The starting design is a 119-residue nanobody directed at S-adenosylmethionine decarboxylase from Cyanophyceae. All structures and binding outcomes here come from computation, not experiment.

Target sequence: MIFLPQPSYLPLGYCQTSVIKSHHFSAILSASPTVFSWQSEDFIQLLKQAAQTTGLTVVGELVVTFQPQGVSAVVLLAESHIALHFWPEAAKVTIDIHICDYQQENLPKAQMLTQILTQAISNSDKNNFWYYLSIHD

Starting nanobody: QVQLVESGGGLVQPGGSLRLSCAASGSISSSLVVGWYRQAPGEQRESVASMTSDGITYYADSVKGRFTISRDNAKNTVALQMNSLKPEDTAVYYCHAFLRSDGRLRNYWGQGTQVTVSS

Folding the sequences together gives this model.
């Protein structure tokens, strides 16, 4: 078991069973015109606000800009992470969502994340760009 | 720019109901998310209920089945119906909108309305 630093006491329930179940959503989204006006802060703010809106707990963040272009943003969650990469030359944003069931079922939260991110990035209600993988031990 | 103004808070007995309303000065119909947060003294602000532009909702586990978020795009309002209130629901409640403004993502917050559940 890997010990993770936390700001508060973790009750027995962070791995209350021997079974780990994770939900993975991955997509390549088309970047709408508004995304090209975003700064690196907009990408990380999107991830943080989407997590907070769905009741996920943000515990860390990283954003990097690349030369000559591109942005990577990652938020660490108590429930795992969301990673995002903007490819302006392709007009695409790649996203990975990794949410574990921690003390509760988190699939609905992950599904709401896909909706928020698709709307924000592609300005679209379509969710057929996402591939879902469920992994358990 | 969007300004959010909450109303409907107050003192209520346990088991009672309140309806919070949030009036927006600008359109929120294209908001990515609208919602309600709350903060009790000494606690972090927490998401209580939220709704995406296409009507997908989230509720905190502590309020599921008791609280209902709704939106009226024609009136530019967001509401929170709070039933079966408990002392643990005592907090300042904040209206929130997350939307594009000037090509950027912006968070807008109301000033908050106090809800006190006490006998």
């Amino acid at each position: 078991m890997i010990f993770l630093p936390q700001p508060s006491y973790l009750p027995l329930g962070y791995c209350q069973t021997s079974v780990i179940k994770s939900h993975h959503f991955s997509a390549i989204l088309s970047a709408s015109p508004t995304v090209f006006s975003w700064q690196s802060e907009d990408f990380i703010q999107l991830l943080k606000q989407a997590a907070q809106t769905t009741g996920l707990t943000v515990v860390g963040e990283l954003v990097v800009t690349f030369q000559p272009q591109g942005v990577s943003a990652v938020v660490l969650l108590a429930e795992s992470h969301i990673a995002l990469h903007f490819w302006p030359e392709a007009a695409k944003v790649t996203i990975d969502i990794h949410i574990c069931d921690y003390q509760q079922e988190n699939l609905p939260k992950a599904q709401m994340l896909t909706q928020i991110l698709t709307q924000a990035i592609s300005n679209s209600d379509k969710n057929n760009f996402w591939y879902y993988l469920s992994i358990h031990d | 720019q969007v300004q959010l103004v909450e109303s409907g808070g107050g003192l209520v007995q346990p088991g009672g109901s309140l309806r919070l309303s949030c009036a927006a000065s600008g359109s929120i119909s294209s908001s990515l998310v609208v919602g309600w947060y709350r903060q009790a003294p000494g606690e972090q602000r927490e998401s209580v209920a939220s709704m995406t532009s296409d009507g997908i909702t989230y509720y905190a586990d502590s309020v599921k089945g008791r609280f209902t978020i709704s939106r009226d795009n024609a009136k530019n309002t967001v509401a929170l119906q709070m039933n079966s209130l408990k002392p643990e629901d005592t907090a300042v409640y904040y209206c929130h909108a997350f939307l594009r403004s000037d090509g950027r993502l912006r968070n807008y917050w109301g000033q908050g309305t106090q809800v006190t559940v006490s006998s």

Residues are numbered sequentially along each chain, not by an antibody scheme. The nanobody sits on a largely helical surface. In CDR3, Phe98 rests against the target's Leu46 and Gln49, Arg104 forms a salt bridge with its Asp42, and Gly103 and Leu105 meet its Trp38. In CDR2, Tyr58 covers the target's Thr54, Gly55 and Met112, while Asp54 hydrogen-bonds to its Gln115. CDR1 and the framework add further contacts.

Every swap below is in the nanobody. Each variant is built on and compared with the reference, the best design so far.

## Variant 1: positions 98 and 100

Phe98→Leu with Arg100→Lys is predicted to bind far worse. Phe98 lay against the target's Leu46 and Gln49, and Arg100 hydrogen-bonded to the backbone of its Gln119 and Ala120. The variant has no reliable pose, so the cost of losing the ring cannot be separated from that of losing the guanidinium group.

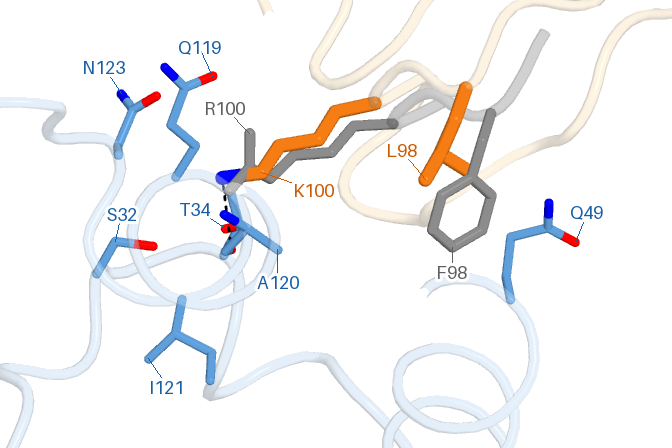
Phe98→Leu and Arg100→Lys near the target's Gln49, Gln119 and Ala120, with old side chains in gray, new ones in orange and target residues in blue. These views use one predicted model apiece and draw its polar contacts as dashes; the discussion ignores those that don't recur across predictions.

## Variant 2: positions 58, 104 and 107

With Tyr58→Ala, Arg104→Lys and Asn107→Gln, computed binding goes down sharply. Ala58 still reaches the target's Met112 but leaves its Thr54 and Gly55. Lys104, though positive, does not keep the salt bridge to the target's Asp42. These losses plausibly outweigh the gains, which include a hydrogen bond from Gln107 to the target's Gln49.

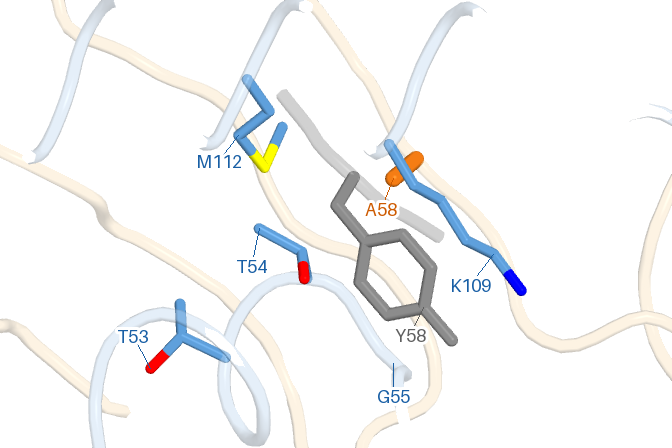
Tyr58→Ala beside the target's Thr54, Gly55 and Met112.

## Variant 3: positions 50, 100 and 104

Ser50→Asp, Arg100→Tyr and Arg104→Lys come out far behind in the prediction, with no dependable placement on the target. Ser50 hydrogen-bonded to the backbone of the target's Thr53, and aspartate cannot donate a bond as a hydroxyl can. Both arginines also change, so the cause is unresolved.

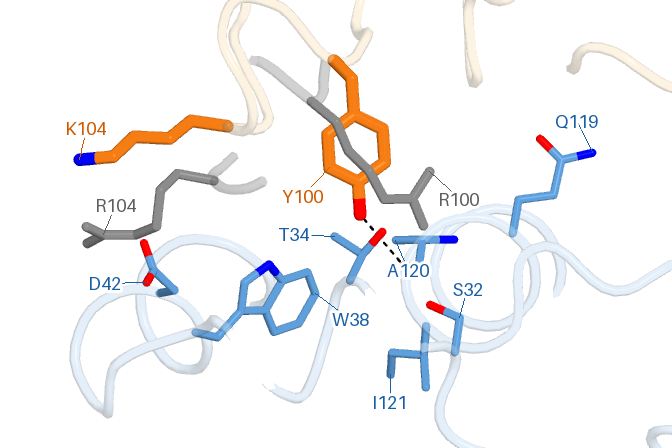
Arg100→Tyr and Arg104→Lys with the target's Trp38, Asp42, Gln119 and Ala120.

## Variant 4: positions 54, 58 and 105

The modelled interaction gets much weaker with Asp54→Pro, Tyr58→Asn and Leu105→Met. The old residues touched the target at Gln115, around Met112, and at Trp38 and Leu46, respectively. Proline may strain CDR2, and asparagine offers less packing surface than tyrosine, but the pose is too uncertain to confirm either idea.

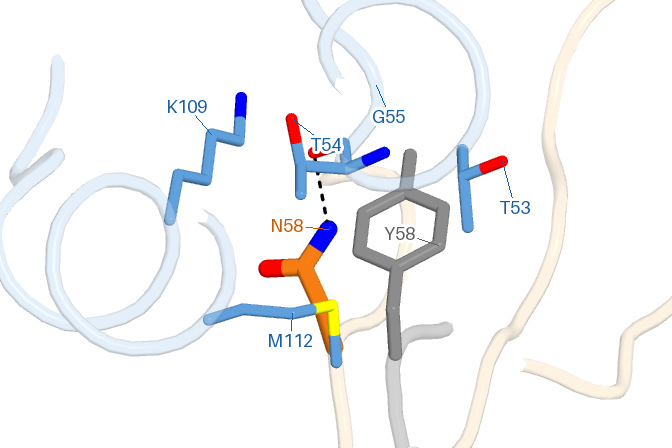
Tyr58→Asn near the target's Thr54, Gly55 and Met112.

## Variant 5: positions 50, 54 and 104

Ser50→Thr, Asp54→His and Arg104→His are together computed to be unfavorable. Thr50 keeps the bond to the target's Thr53 backbone. His54 packs against the target's Gln119 and Asp125 but gives up the hydrogen bond to its Gln115. His104 holds the target's Asp42 by a hydrogen bond in place of a salt bridge, probably a poorer match for a carboxylate.

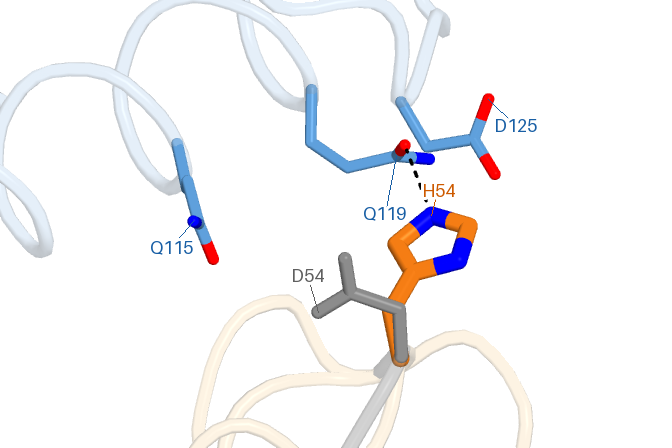
Asp54→His among the target's Gln115, Gln119 and Asp125.

## Variant 6: positions 54 and 98

With Asp54→Ser and Phe98→Trp, computed binding goes up. Ser54 preserves the hydrogen bond to the target's Gln115 while removing a negative charge near its Asp125. Trp98 retains the target's Leu46 and Gln49 and extends to its Ala50 and Ile116, suggesting that the larger ring fills spare hydrophobic space. Either swap could account for the gain, and both enter the new reference.

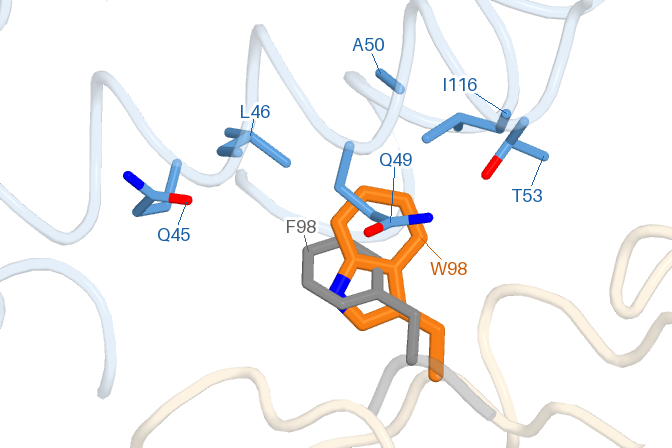
Phe98→Trp against the target's Leu46, Gln49, Ala50 and Ile116.

## Variant 7: positions 32, 100 and 107

Leu32→Tyr, Arg100→Tyr and Asn107→Asp make the modelled interaction far weaker, and no convincing pose emerges. Leu32 fitted against the target's Ile116, Gln119 and Ala120, with Arg100 bonding to the backbone alongside. Two aromatic rings may crowd that area, although the new charge at 107, where asparagine touched the target's Gln49, could also matter.

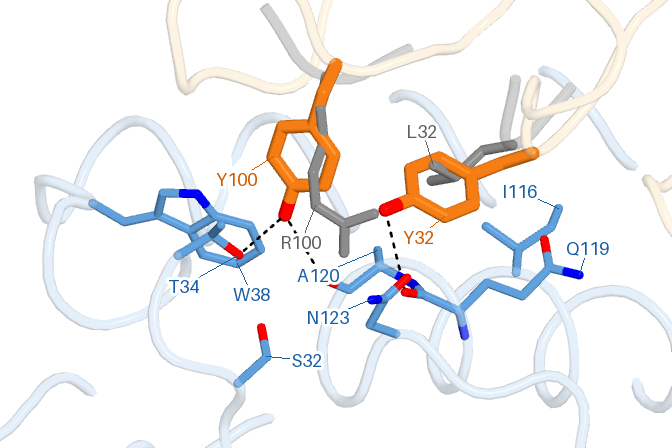
Leu32→Tyr and Arg100→Tyr around the target's Ile116, Gln119 and Ala120.

## Variant 8: positions 100 and 103

Arg100→Thr with Gly103→Ser leaves predicted binding about level, and the reference stays. Thr100 makes no lasting contact, giving up arginine's hydrogen bonds to the target's Gln119, Ala120 and Asn123. Ser103 keeps glycine's backbone bond to the target's Trp38. Arg100 therefore seems dispensable, unless the serine offsets its loss.

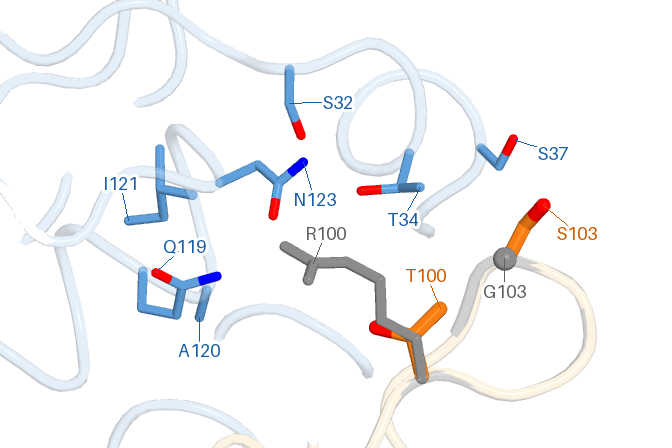
Arg100→Thr and Gly103→Ser with the target's Ser37, Gln119, Ala120 and Asn123.

## Variant 9: positions 33, 52 and 103

Val33→Ala, Thr52→Asp and Gly103→Ser come out ahead in the prediction, and all three join the reference. Ala33 withdraws from the target's Ile116 and only grazes its Thr53, while Asp52 reaches Ile116 as well as Met112 on the target. Ser103 retains the backbone bond to the target's Trp38. The contacts do not readily explain the gain, since the aspartate finds no charged partner. Alanine may leave more room for Trp98, but no swap is isolated.

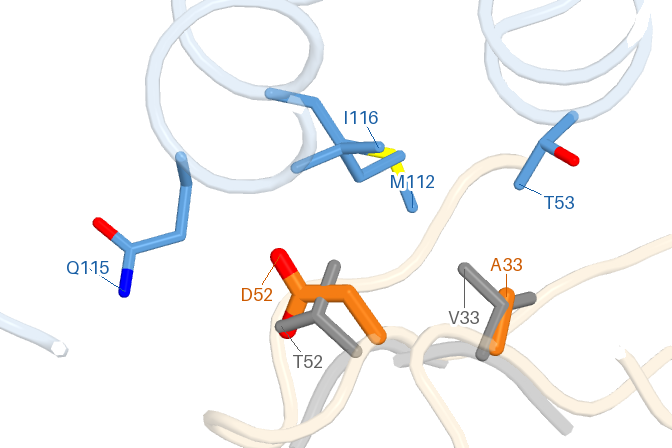
Val33→Ala and Thr52→Asp beside the target's Thr53, Met112 and Ile116.

## Variant 10: positions 56, 98 and 103

Predicted binding drops steeply with Ile56→Ser, Trp98→Leu and Ser103→Gly, and the nanobody finds no settled position. Ile56 covered the target's Met112 and Gln115, and Trp98 spanned its Leu46, Gln49, Ala50 and Ile116. Glycine at 103 was tolerated earlier, so shrinking the two hydrophobic side chains is the likelier cause.

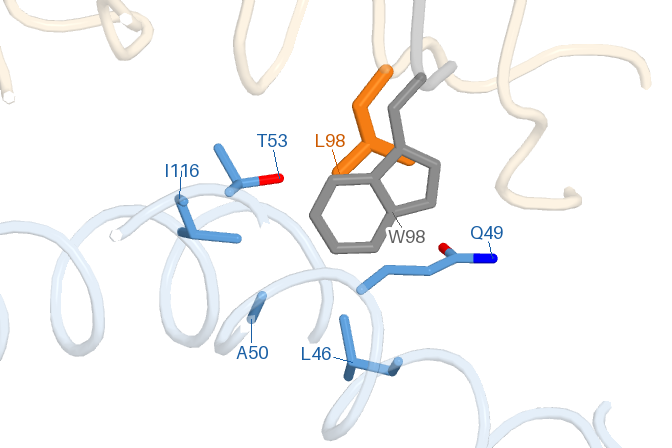
Trp98→Leu near the target's Leu46, Ala50 and Ile116.

## Variant 11: positions 98 and 100

Trp98→Phe with Arg100→Tyr is predicted to bind worse. Phe98 keeps the target's Leu46 and Gln49 but falls short of its Ala50 and Ile116. Tyr100 maintains the bond to the target's Ala120 backbone and leans on its Trp38, while the nanobody's Ser103 loses its bond to that tryptophan. Tyrosine at 100 can thus be accommodated, though either swap may contribute to the decline.

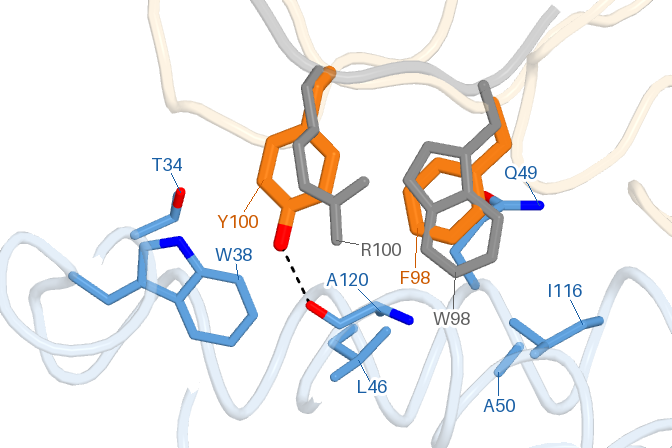
Trp98→Phe and Arg100→Tyr with the target's Trp38, Leu46, Ile116 and Ala120.

## Variant 12: positions 52 and 98

Under Asp52→Thr and Trp98→Phe, the modelled interaction gets weaker. Thr52 touches the target's Met112 and Ile116 just as aspartate did, whereas Phe98 again loses contact with its Ala50 and Ile116. That repeated loss points to the ring size at 98, without excluding a role for position 52.

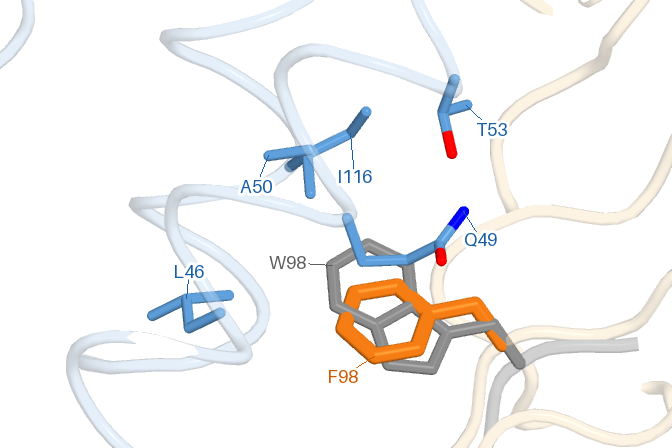
Trp98→Phe facing the target's Leu46, Gln49, Ala50 and Ile116.

## Variant 13: positions 58 and 96

Tyr58→Ile and His96→Asn come out behind in the prediction. Ile58 keeps the target's Thr54, Lys109 and Met112 but trades its Gly55 for Pro108, perhaps because a branched chain cannot lie flat as a ring does. Asn96 loses histidine's faint touch on the target's Gln49, whose hydrogen bond shifts from the nanobody's Tyr37 to its Asn107.

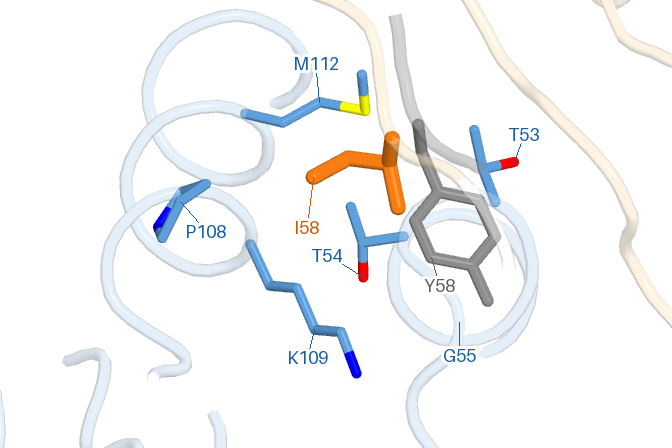
Tyr58→Ile among the target's Thr54, Gly55, Pro108, Lys109 and Met112.

## Variant 14: positions 54, 58 and 100

Ser54→Ile, Tyr58→Arg and Arg100→Phe are computed to be strongly unfavorable, leaving no trustworthy pose. Isoleucine lacks the hydroxyl with which serine could bond to the target's Gln115, and arginine at 58 might be repelled by its Lys109. Position 100, which bonded to the target's Ala120 backbone, also loses its polar side chain. The individual costs are unknown.

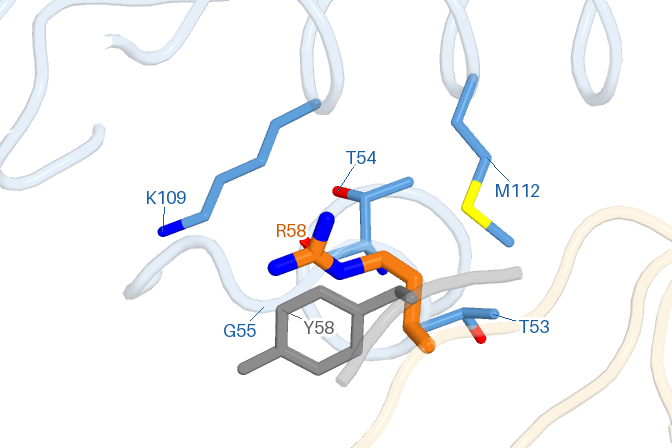
Tyr58→Arg near the target's Thr54, Lys109 and Met112.

## Variant 15: positions 104, 105 and 107

Computed binding goes far down with Arg104→Ser, Leu105→Val and Asn107→Glu, and the placement becomes uncertain. Serine cannot form the salt bridge to the target's Asp42, and valine has less reach toward its Trp38. Glutamate adds negative charge where asparagine met the target's Gln49. Together they plausibly loosen CDR3's hold.

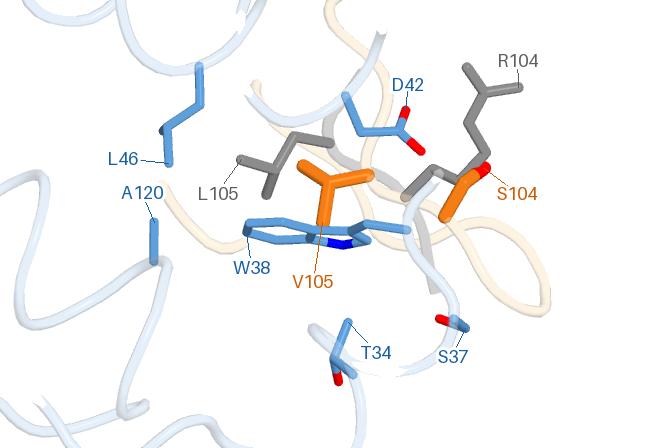
Arg104→Ser and Leu105→Val by the target's Trp38, Asp42 and Leu46.

## Variant 16: positions 33, 54 and 105

Ala33→Val, Ser54→Ala and Leu105→Ile are predicted to bind much worse. Val33 regains the target's Thr53 and Ile116, and Ile105 adds its Ala120 while keeping Trp38. However, Ala54 loses the bond to the target's Gln115, and neighboring Ile56 slips off its Met112. A loosened CDR2 may explain why the extra packing does not pay.

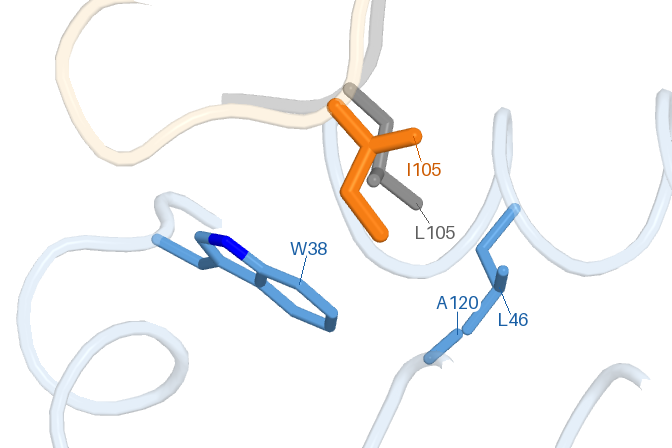
Leu105→Ile with the target's Trp38, Leu46 and Ala120.

## Variant 17: positions 32 and 100

Leu32→Tyr with Arg100→Tyr falls far behind in the prediction and yields no credible pose. Both old residues met the target at Ala120, with Leu32 also touching its Gln119. Since Tyr100 allowed a pose in variant 11, suspicion falls on Tyr32, or on crowding between the two rings.

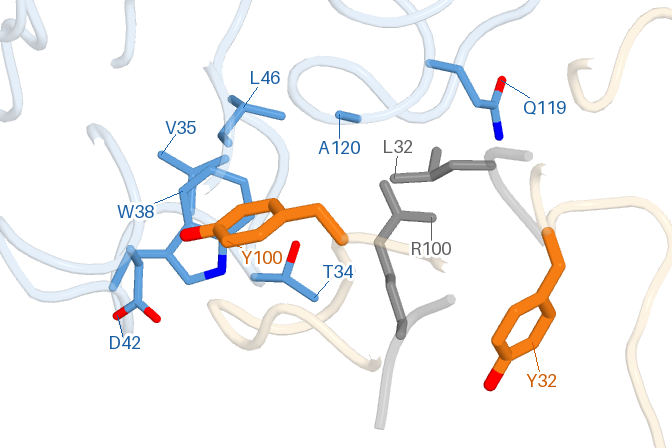
Leu32→Tyr and Arg100→Tyr, laid onto the reference's pose, near the target's Trp38, Gln119 and Ala120.

## The resulting design and what the target favors

Variant 9 is the best design overall. It carries Val33→Ala, Thr52→Asp, Asp54→Ser, Phe98→Trp and Gly103→Ser, has a confidently modelled interface, and is predicted to bind far better than the start.

Final nanobody: QVQLVESGGGLVQPGGSLRLSCAASGSISSSLAVGWYRQAPGEQRESVASMDSSGITYYADSVKGRFTISRDNAKNTVALQMNSLKPEDTAVYYCHAWLRSDSRLRNYWGQGTQVTVSS

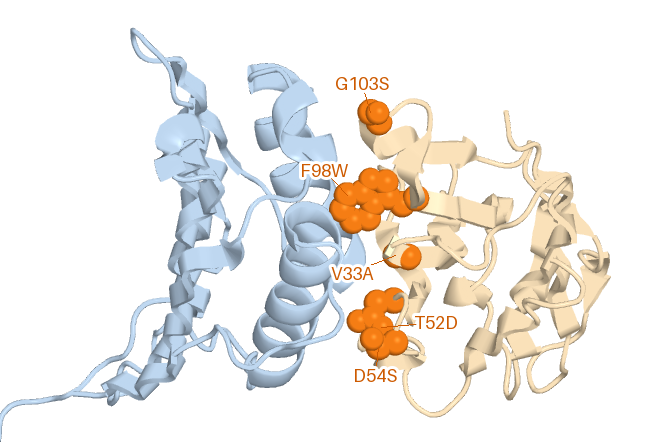
The whole final complex, with the target in pale blue, the nanobody in pale orange and side chains that differ from the start as orange spheres.

Every variant combines swaps, so preferences at single positions remain inferences. The predictions most consistently favor a large aromatic at nanobody position 98, where tryptophan bridges the target's Leu46 and Ala50 to its Ile116. They also favor tyrosine at 58, lying over the target's Thr54, Gly55, Lys109 and Met112, with hydrophobic Ile56 nearby.

Around that packing, the predictions favor a small, neutral hydrogen-bonding residue at 54 for the target's Gln115, arginine at 104 for its Asp42, and leucine at 105 against its Trp38. Leucine at 32 suits the target's Gln119 and Ala120. Position 100 appears more forgiving, while Ala33, Asp52 and Ser103 are supported only as a group.

The changes to avoid, on these predictions, are shrinking the side chain at 98, replacing Tyr58 or Arg104 even with seemingly similar residues, giving up the hydrogen bond from position 54, and placing tyrosines at both 32 and 100.